# Reading the interface of a peptide deformylase minibinder

The surface covered on peptide deformylase consists mostly of β-strands, with an adjoining loop and helical turn. The binder is a helical protein of 93 residues. All structures and binding effects here are model predictions, and experiments might show something different.

Target sequence: MIHPIVIDGDPVLRQRAAEVTEFDDALVQLVADMYDTMRVSNGVGLAAPQIGVGQRIFVFDAPDEDEQRRGVVVNPSLMIVQRPPRFALKGEGKRPPKSLTDVEGCLSFPGPDFEAKRHYAVRVTGWDEHGEPVVIDGEGWFARVLQHEYDHLDGLLYVDRLKGRDKAEARAISQENGWGVPGLSWMPGVDPDPFGHDVPDGDGDVQETDSASDE

Starting binder: DFIERIRAAAFANLRKALTTVLSDPEYQADEALRGLSADDFSDDELEQLLDDGNLDILVKLYRIFKARYPDATEDEIAEEALAVWLAMVLRRR

Folding the sequences together gives this model.
Amino acid sequence: MIHPIVIDGDPVLRQRAAEVTEFDDALVQLVADMYDTMRVSNGVGLAAPQIGVGQRIFVFDAPDEDEQRRGVVVNPSLMIVQRPPRFALKGEGKRPPKSLTDVEGCLSFPGPDFEAKRHYAVRVTGWDEHGEPVVIDGEGWFARVLQHEYDHLDGLLYVDRLKGRDKAEARAISQENGWGVPGLSWMPGVDPDPFGHDVPDGDGDVQETDSASDE
Amino acid sequence: DFIERIRAAAFANLRKALTTVLSDPEYQADEALRGLSADDFSDDELEQLLDDGNLDILVKLYRIFKARYPDATEDEIAEEALAVWLAMVLRRR
Repeated sequence: MIHPIVIDGDPVLRQRAAEVTEFDDALVQLVADMYDTMRVSNGVGLAAPQIGVGQRIFVFDAPDEDEQRRGVVVNPSLMIVQRPPRFALKGEGKRPPKSLTDVEGCLSFPGPDFEAKRHYAVRVTGWDEHGEPVVIDGEGWFARVLQHEYDHLDGLLYVDRLKGRDKAEARAISQENGWGVPGLSWMPGVDPDPFGHDVPDGDGDVQETDSASDE
Repeated sequence: DFIERIRAAAFANLRKALTTVLSDPEYQADEALRGLSADDFSDDELEQLLDDGNLDILVKLYRIFKARYPDATEDEIAEEALAVWLAMVLRRR
């Protein structure tokens, strides 16, 4: 089932999401709906608060270099990784950067893209919808997706990390669109894609940039 | 035998794992773990963590890391799995 994407201003996006205590068929169905909603919205990630559900759940379906990575994390914990164990090091043991600045967009702040600084490497642990343990190690752009979705569970959007001119511009866009109040949403597959993914004039690609809305 | 081997290895290394997790700045960033010290856990409390923690989860974590890092030693895989498992157990308290 496809759910409406709530826009910044809805209290659910600004509160700490609650822990999931029941691993039941309703949770399995919710996760399936989140995958469907993310796919139709052309997102690389989706957090449950973005569909009006105040639970600590996110899904992702995002490229990591040459690999497509897809999954769910229920009740996640996120750890910033600065010193991975040697058996986990990629390449010739070269130390990764501490941070990466790259472009992000958000389905709940639809339209603009801005640069944000994120930790380069993270580990996310938690459970899938069946109660099986999940451990996700991410670096670079993929780690950005994980951190972006995790922030939603703590009531944060990536625009909260903006500074200076970009923060002022994000605020102006919010005011111009009348955001910041409860009850605003858009329906994936029905309303026009806010990032232009379903426009057929030569830029109708499934993902127009690496800055897709839930990056 | 496999479960019993995992339990015995986990118990033998549990105080070291606890010290590693609770002194590691990366783990200490987690509010649920912050302020805990390995020295505050008696041996009876360590046994309780092992009983409460669900060894099936530890086995599953071991299998995840073994598949992901086939060139790592068994001790390296076990140590990593125990650390993640222990953090999960401590967060639920």

Each step makes several swaps in the binder and is compared with the parent sequence, the best design up to that point.

## The strands and the helical turn

Problem: Step 1 combines P25E and L61Y. Binder P25 has no steady contact, while L61 rests on target P133. What happens?

Solution: Predicted binding is much weaker, and no reliable pose emerges. Tyrosine may crowd the proline, but either swap could be responsible.

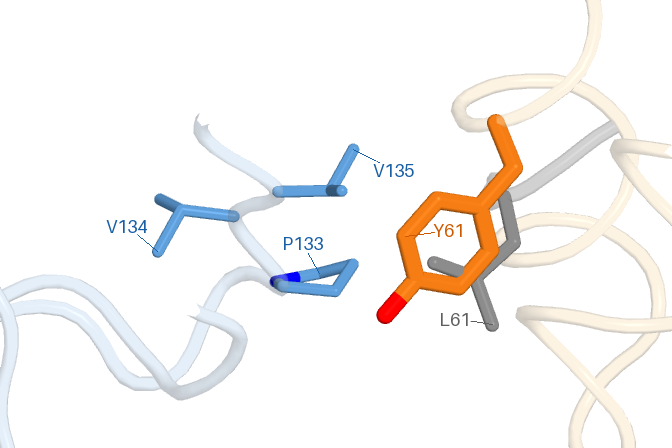
L61Y near target P133, V134 and V135, with the old side chain gray, the new one orange and the target blue. These views use one predicted model apiece and draw its polar contacts as dashes; a bond that most other predictions lack is treated as absent in the text.

Problem: Step 2 makes D24Y, A87H and R92H, all at positions without steady target contacts. Does binding change?

Solution: The score is essentially level, so the parent sequence stays. Y24 meets target R83, and the histidines graze target S77, M79 and W127. Lost contacts with target P133 and D137 may offset these gains.

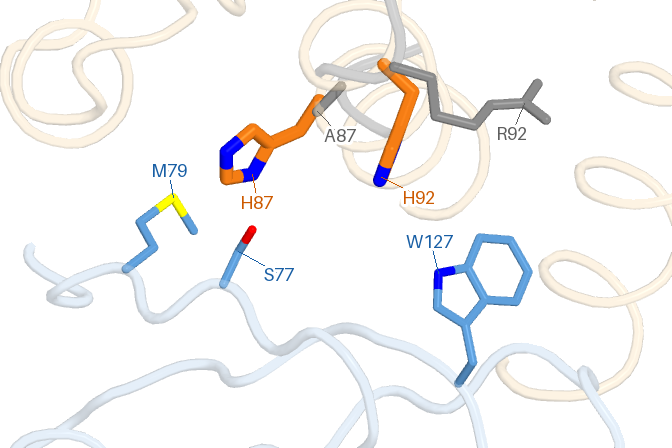
A87H and R92H with target S77, M79 and W127.

Problem: In step 3, L61E replaces the leucine on target P133, and E76I the glutamate against target F87. How does the pair fare?

Solution: It is far inferior by the score, and its placement is uncertain. A charge against the nonpolar proline ring is a plausible cost.

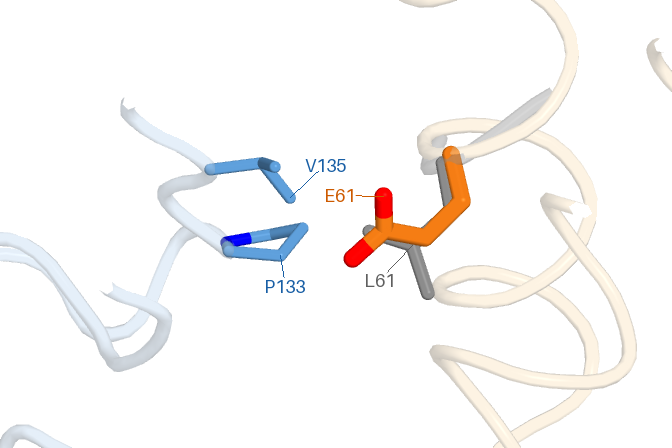
L61E laid onto the earlier pose, near target P133 and V135.

Problem: Step 4 shortens those same residues with L61G and E76D. What follows?

Solution: The modelled interaction gets much weaker. D76 still touches target F87, but G61 makes no steady contact, and binder R68 loses its bonds to target V135 and D137. Glycine probably removes useful packing and may loosen the helix.

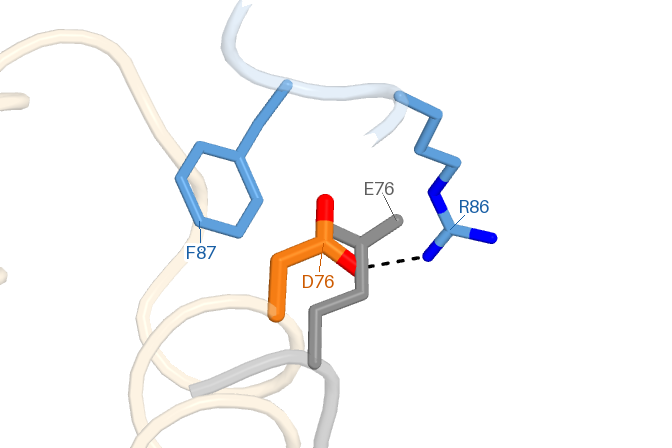
E76D beside target R86 and F87.

## The strand edge and the adjoining loop

Problem: Step 5 brings A29S and E31P to positions with no steady target contact. Do they matter?

Solution: Predicted binding barely moves. Neither new residue engages the target, and neither is kept.

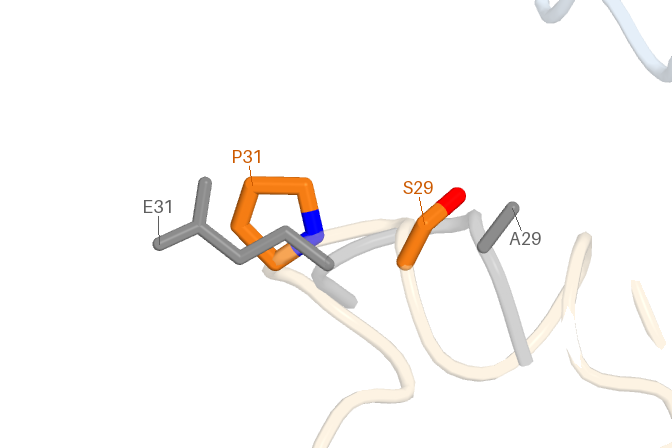
A29S and E31P, with no target residue close enough to draw.

Problem: Step 6 makes E26F, A72K and E80R. Binder E26 touches target M79 and V81 and hydrogen-bonds to the Q82 and R83 backbone. Binder A72 and E80 touch target F87, and E80 pairs with target R123. What is the effect?

Solution: The set is predicted to impair binding severely, leaving no dependable pose. Reversing the charge opposite target R123 is one likely cause.

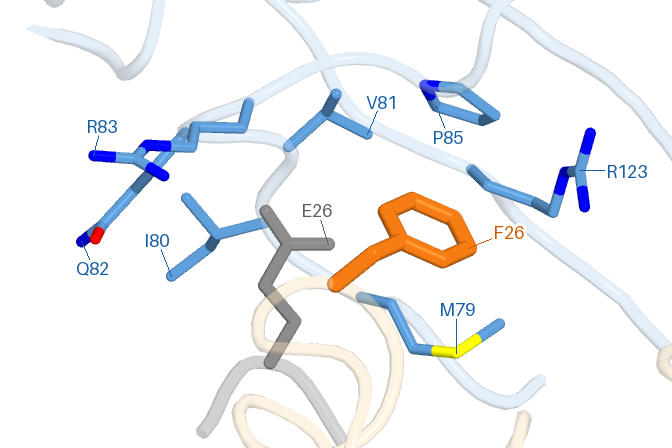
E26F with target M79 through R83, P85 and R123.

Problem: Step 7 tries E26S at that loop contact, with Y69D. Binder Y69 lies against target F87 and A88 and hydrogen-bonds to D137. What results?

Solution: The modelled interaction is about as strong, and the parent sequence stands. S26 hydrogen-bonds to the backbone of target I80 and Q82, while D69 loses contact. The tyrosine may be dispensable, or serine may compensate.

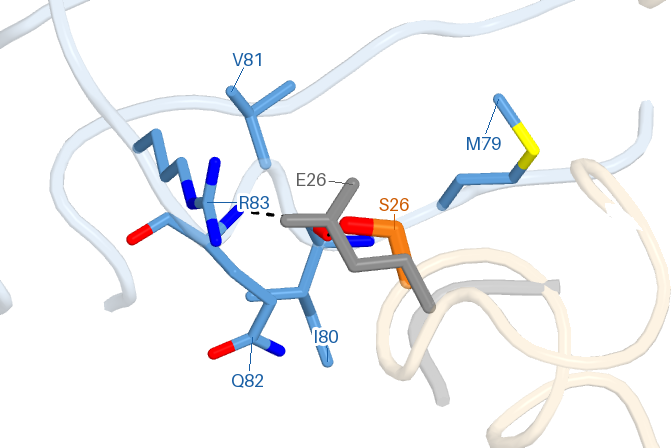
E26S beside target M79 through R83.

## Across the face of the strands

Problem: Step 8 pairs T20I with R91Q. Binder T20 makes no steady contact, while R91 touches target S77 and hydrogen-bonds to T125. How do they compare with the parent sequence?

Solution: Predicted binding is weaker. I20 stays off the target, and Q91 hydrogen-bonds only to target S77. Lost reach or charge at position 91 may matter.

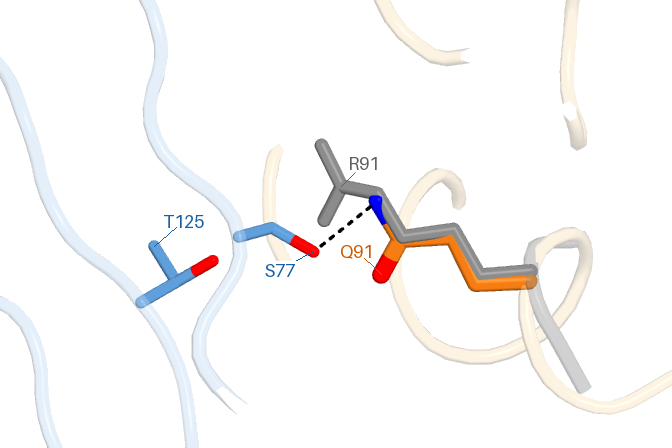
R91Q with target S77 and T125.

Problem: Step 9 combines L61Y, over target P133, with R68Y. Binder R68 bonds to the target V135 backbone and forms a salt bridge with D137. What do two tyrosines do?

Solution: They are predicted to impair binding greatly. Y61 touches target P133 and V135, while Y68 hydrogen-bonds to target R69 and leans on D137. These contacts apparently cannot repay the added bulk or lost salt bridge.

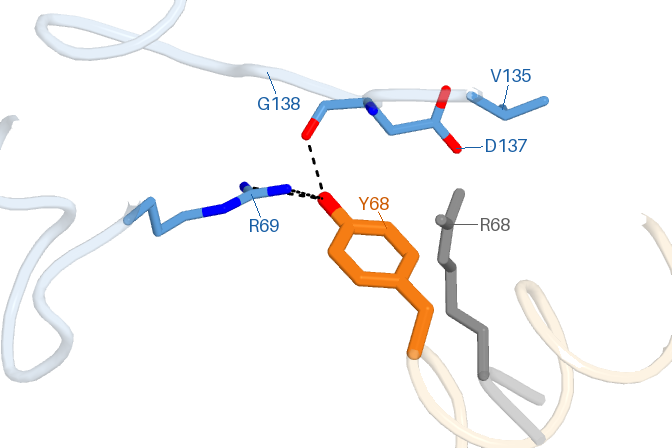
R68Y among target R69, V135, D137 and G138.

Problem: Step 10 makes E26Y, at target M79 and the following loop, and M88T, where methionine rests on target W127. What is the outcome?

Solution: The variant is inferior by the score. Y26 lies along target L78 to I80 without the backbone hydrogen bonds, and T88 scarcely reaches W127. Threonine may be too short to cover the tryptophan.

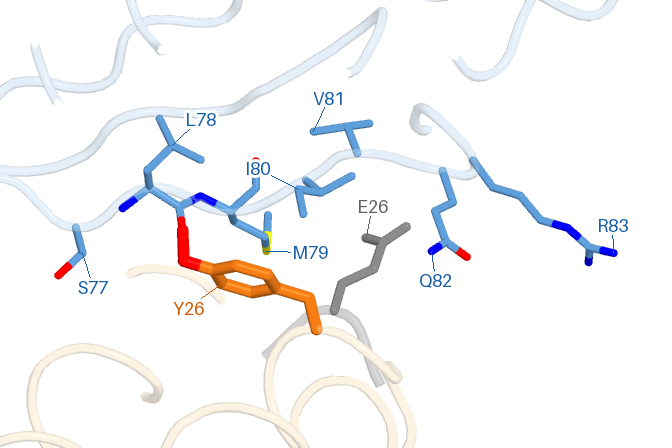
E26Y alongside target S77 through R83.

Problem: Step 11 makes Q48R and L50F away from the interface, plus V84T, where valine grazes target R123, T125 and V135. Does anything shift?

Solution: Predicted binding holds roughly steady, and the swaps are dropped. Threonine, similar in shape to valine, makes the same light contacts.

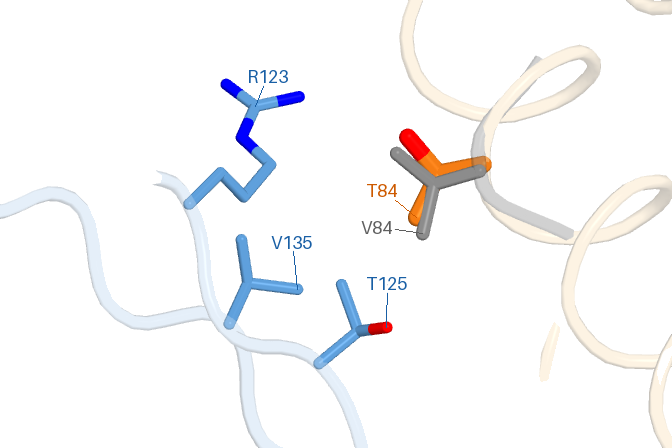
V84T near target R123, T125 and V135.

## Around target M79 and R123

Problem: Step 12 makes E26L, F65I and E80D. Binder E26 hydrogen-bonds to the target loop, F65 touches target R123 and V135, and E80 meets target F87 and R123. How does the trio do?

Solution: The modelled interaction gets stronger, and this becomes the parent sequence. L26 touches target P85, I65 has no steady contact, and D80 keeps both partners, including the salt bridge. The contacts do not clearly explain the gain.

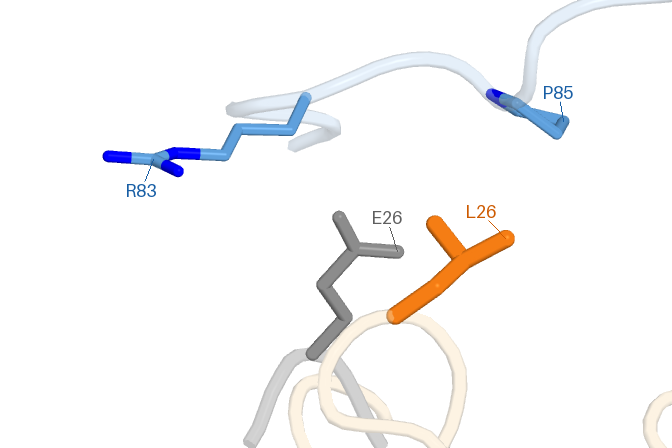
E26L near target R83 and P85, with the old binder laid onto the new pose.

Problem: Step 13 adds A29S and R91K. Binder A29 now grazes target M79 and I80, while R91 touches and hydrogen-bonds to target S77. What changes?

Solution: The pair is predicted to improve binding and is carried forward. S29 hydrogen-bonds to the target I80 backbone, K91 keeps the bond to S77, and L26 settles onto target M79, V81 and R123. Serine made no contact in step 5, so any benefit probably depends on the surrounding swaps.

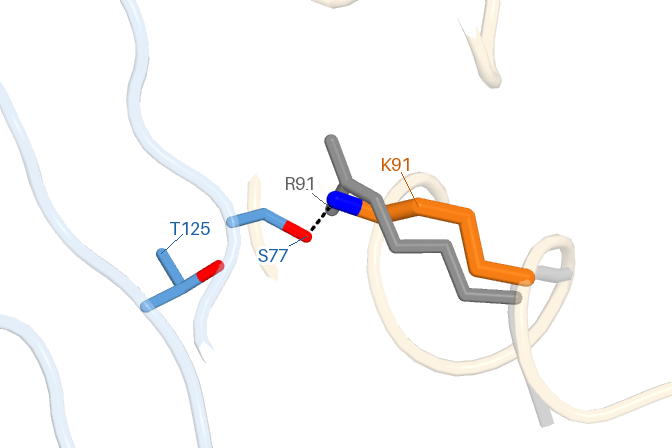
R91K with target S77 and T125.

Problem: Step 14 makes L26E, replacing the leucine on target M79, V81 and R123, and A87H, at a position without steady contact. What follows?

Solution: Predicted binding is weaker. E26 retains only target V81, H87 touches target M79, and binder S29 loses hold of target I80. Glutamate likely suits this largely nonpolar patch less well.

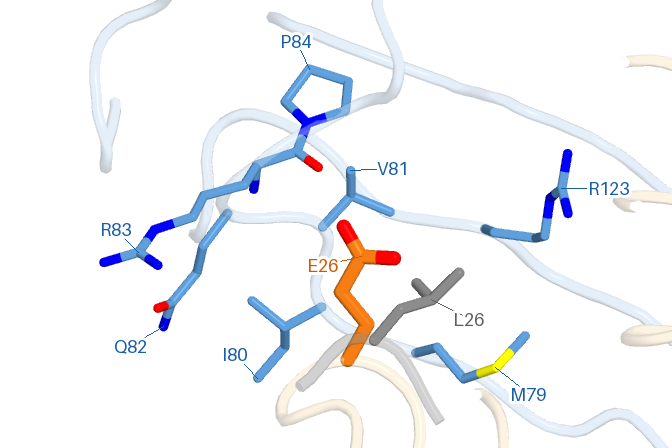
L26E with target M79 through P84, and R123.

Problem: Step 15 repeats L26E and A87H and adds R92H. Binder R92 now lies against target W127. How does this version fare?

Solution: It too is inferior by the score. E26 only brushes target M79 and I80, H87 sits on M79, and H92 hardly reaches W127. The S29 hydrogen bond again disappears, suggesting the same problem.

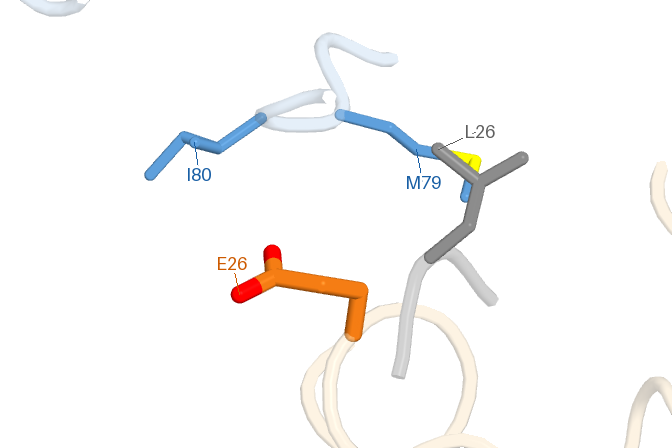
L26E near target M79 and I80, with the old binder laid onto the new pose.

## Around target P133 and W127

Problem: Step 16 combines D1S, L61Y and A87H. Of the old residues, only L61 has a steady contact, with target P133. What happens?

Solution: The modelled interaction gets weaker. S1 remains off the target, Y61 touches target P133 and V135, and H87 meets target M79. Binder S29 loses its bond even with L26 present, so H87, shared with steps 14 and 15, may be displacing it.

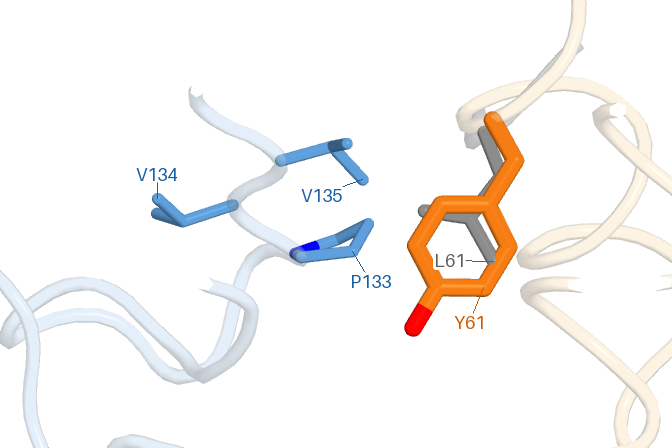
L61Y near target P133, V134 and V135.

Problem: Step 17 makes L26V, Y27M and M88K. Binder L26 touches target M79, V81 and R123, Y27 touches M79, and M88 spans target T125, G126, W127 and P133. What is the result?

Solution: Predicted binding is far weaker, and the binder shifts. V26 moves to target L78 and I80, M27 stays on M79, and K88 scarcely touches W127. Putting a charge in methionine's nonpolar seat is a likely contributor.

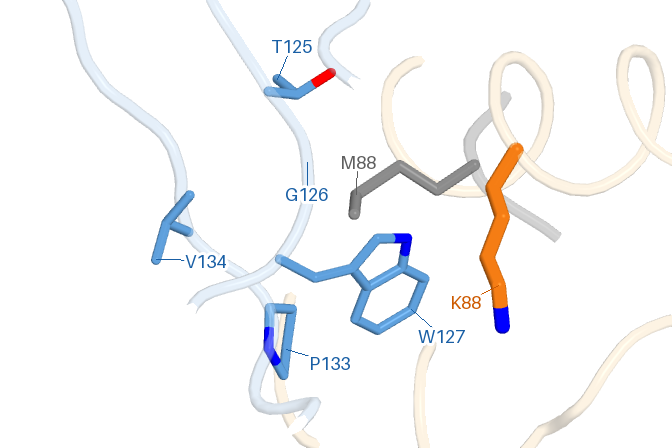
M88K with target T125, G126, W127, P133 and V134.

## What this target asks of a binder

The best design comes from step 13 and carries E26L, A29S, F65I, E80D and R91K. It is far superior to the start by the score, and its interface is predicted with confidence.

Final binder: DFIERIRAAAFANLRKALTTVLSDPLYQSDEALRGLSADDFSDDELEQLLDDGNLDILVKLYRIIKARYPDATEDEIAEDALAVWLAMVLKRR

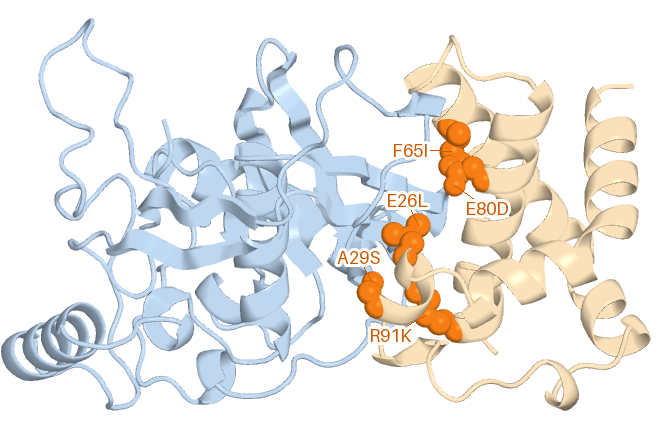
The final complex, with the target pale blue, the binder pale orange and side chains that differ from the start as orange spheres.

No swap is tested alone, so individual roles remain inferences. The predictions favor flexible, nonpolar side chains at three binder positions: L26 on target M79 and V81, L61 on target P133, and M88 on target W127. Around them, they favor a small hydrogen-bonding residue at 29 for the target I80 backbone, an acid at 80 facing target R123, and lysine at 91 reaching target S77. The final model also has salt bridges from binder K60, R68 and E76.

The predictions argue against tyrosine, glutamate or glycine at binder position 61, and against a short or charged residue at 88. Aromatic rings at 26, a positive charge at 80 and, once S29 is engaged, histidine at 87 are also best avoided.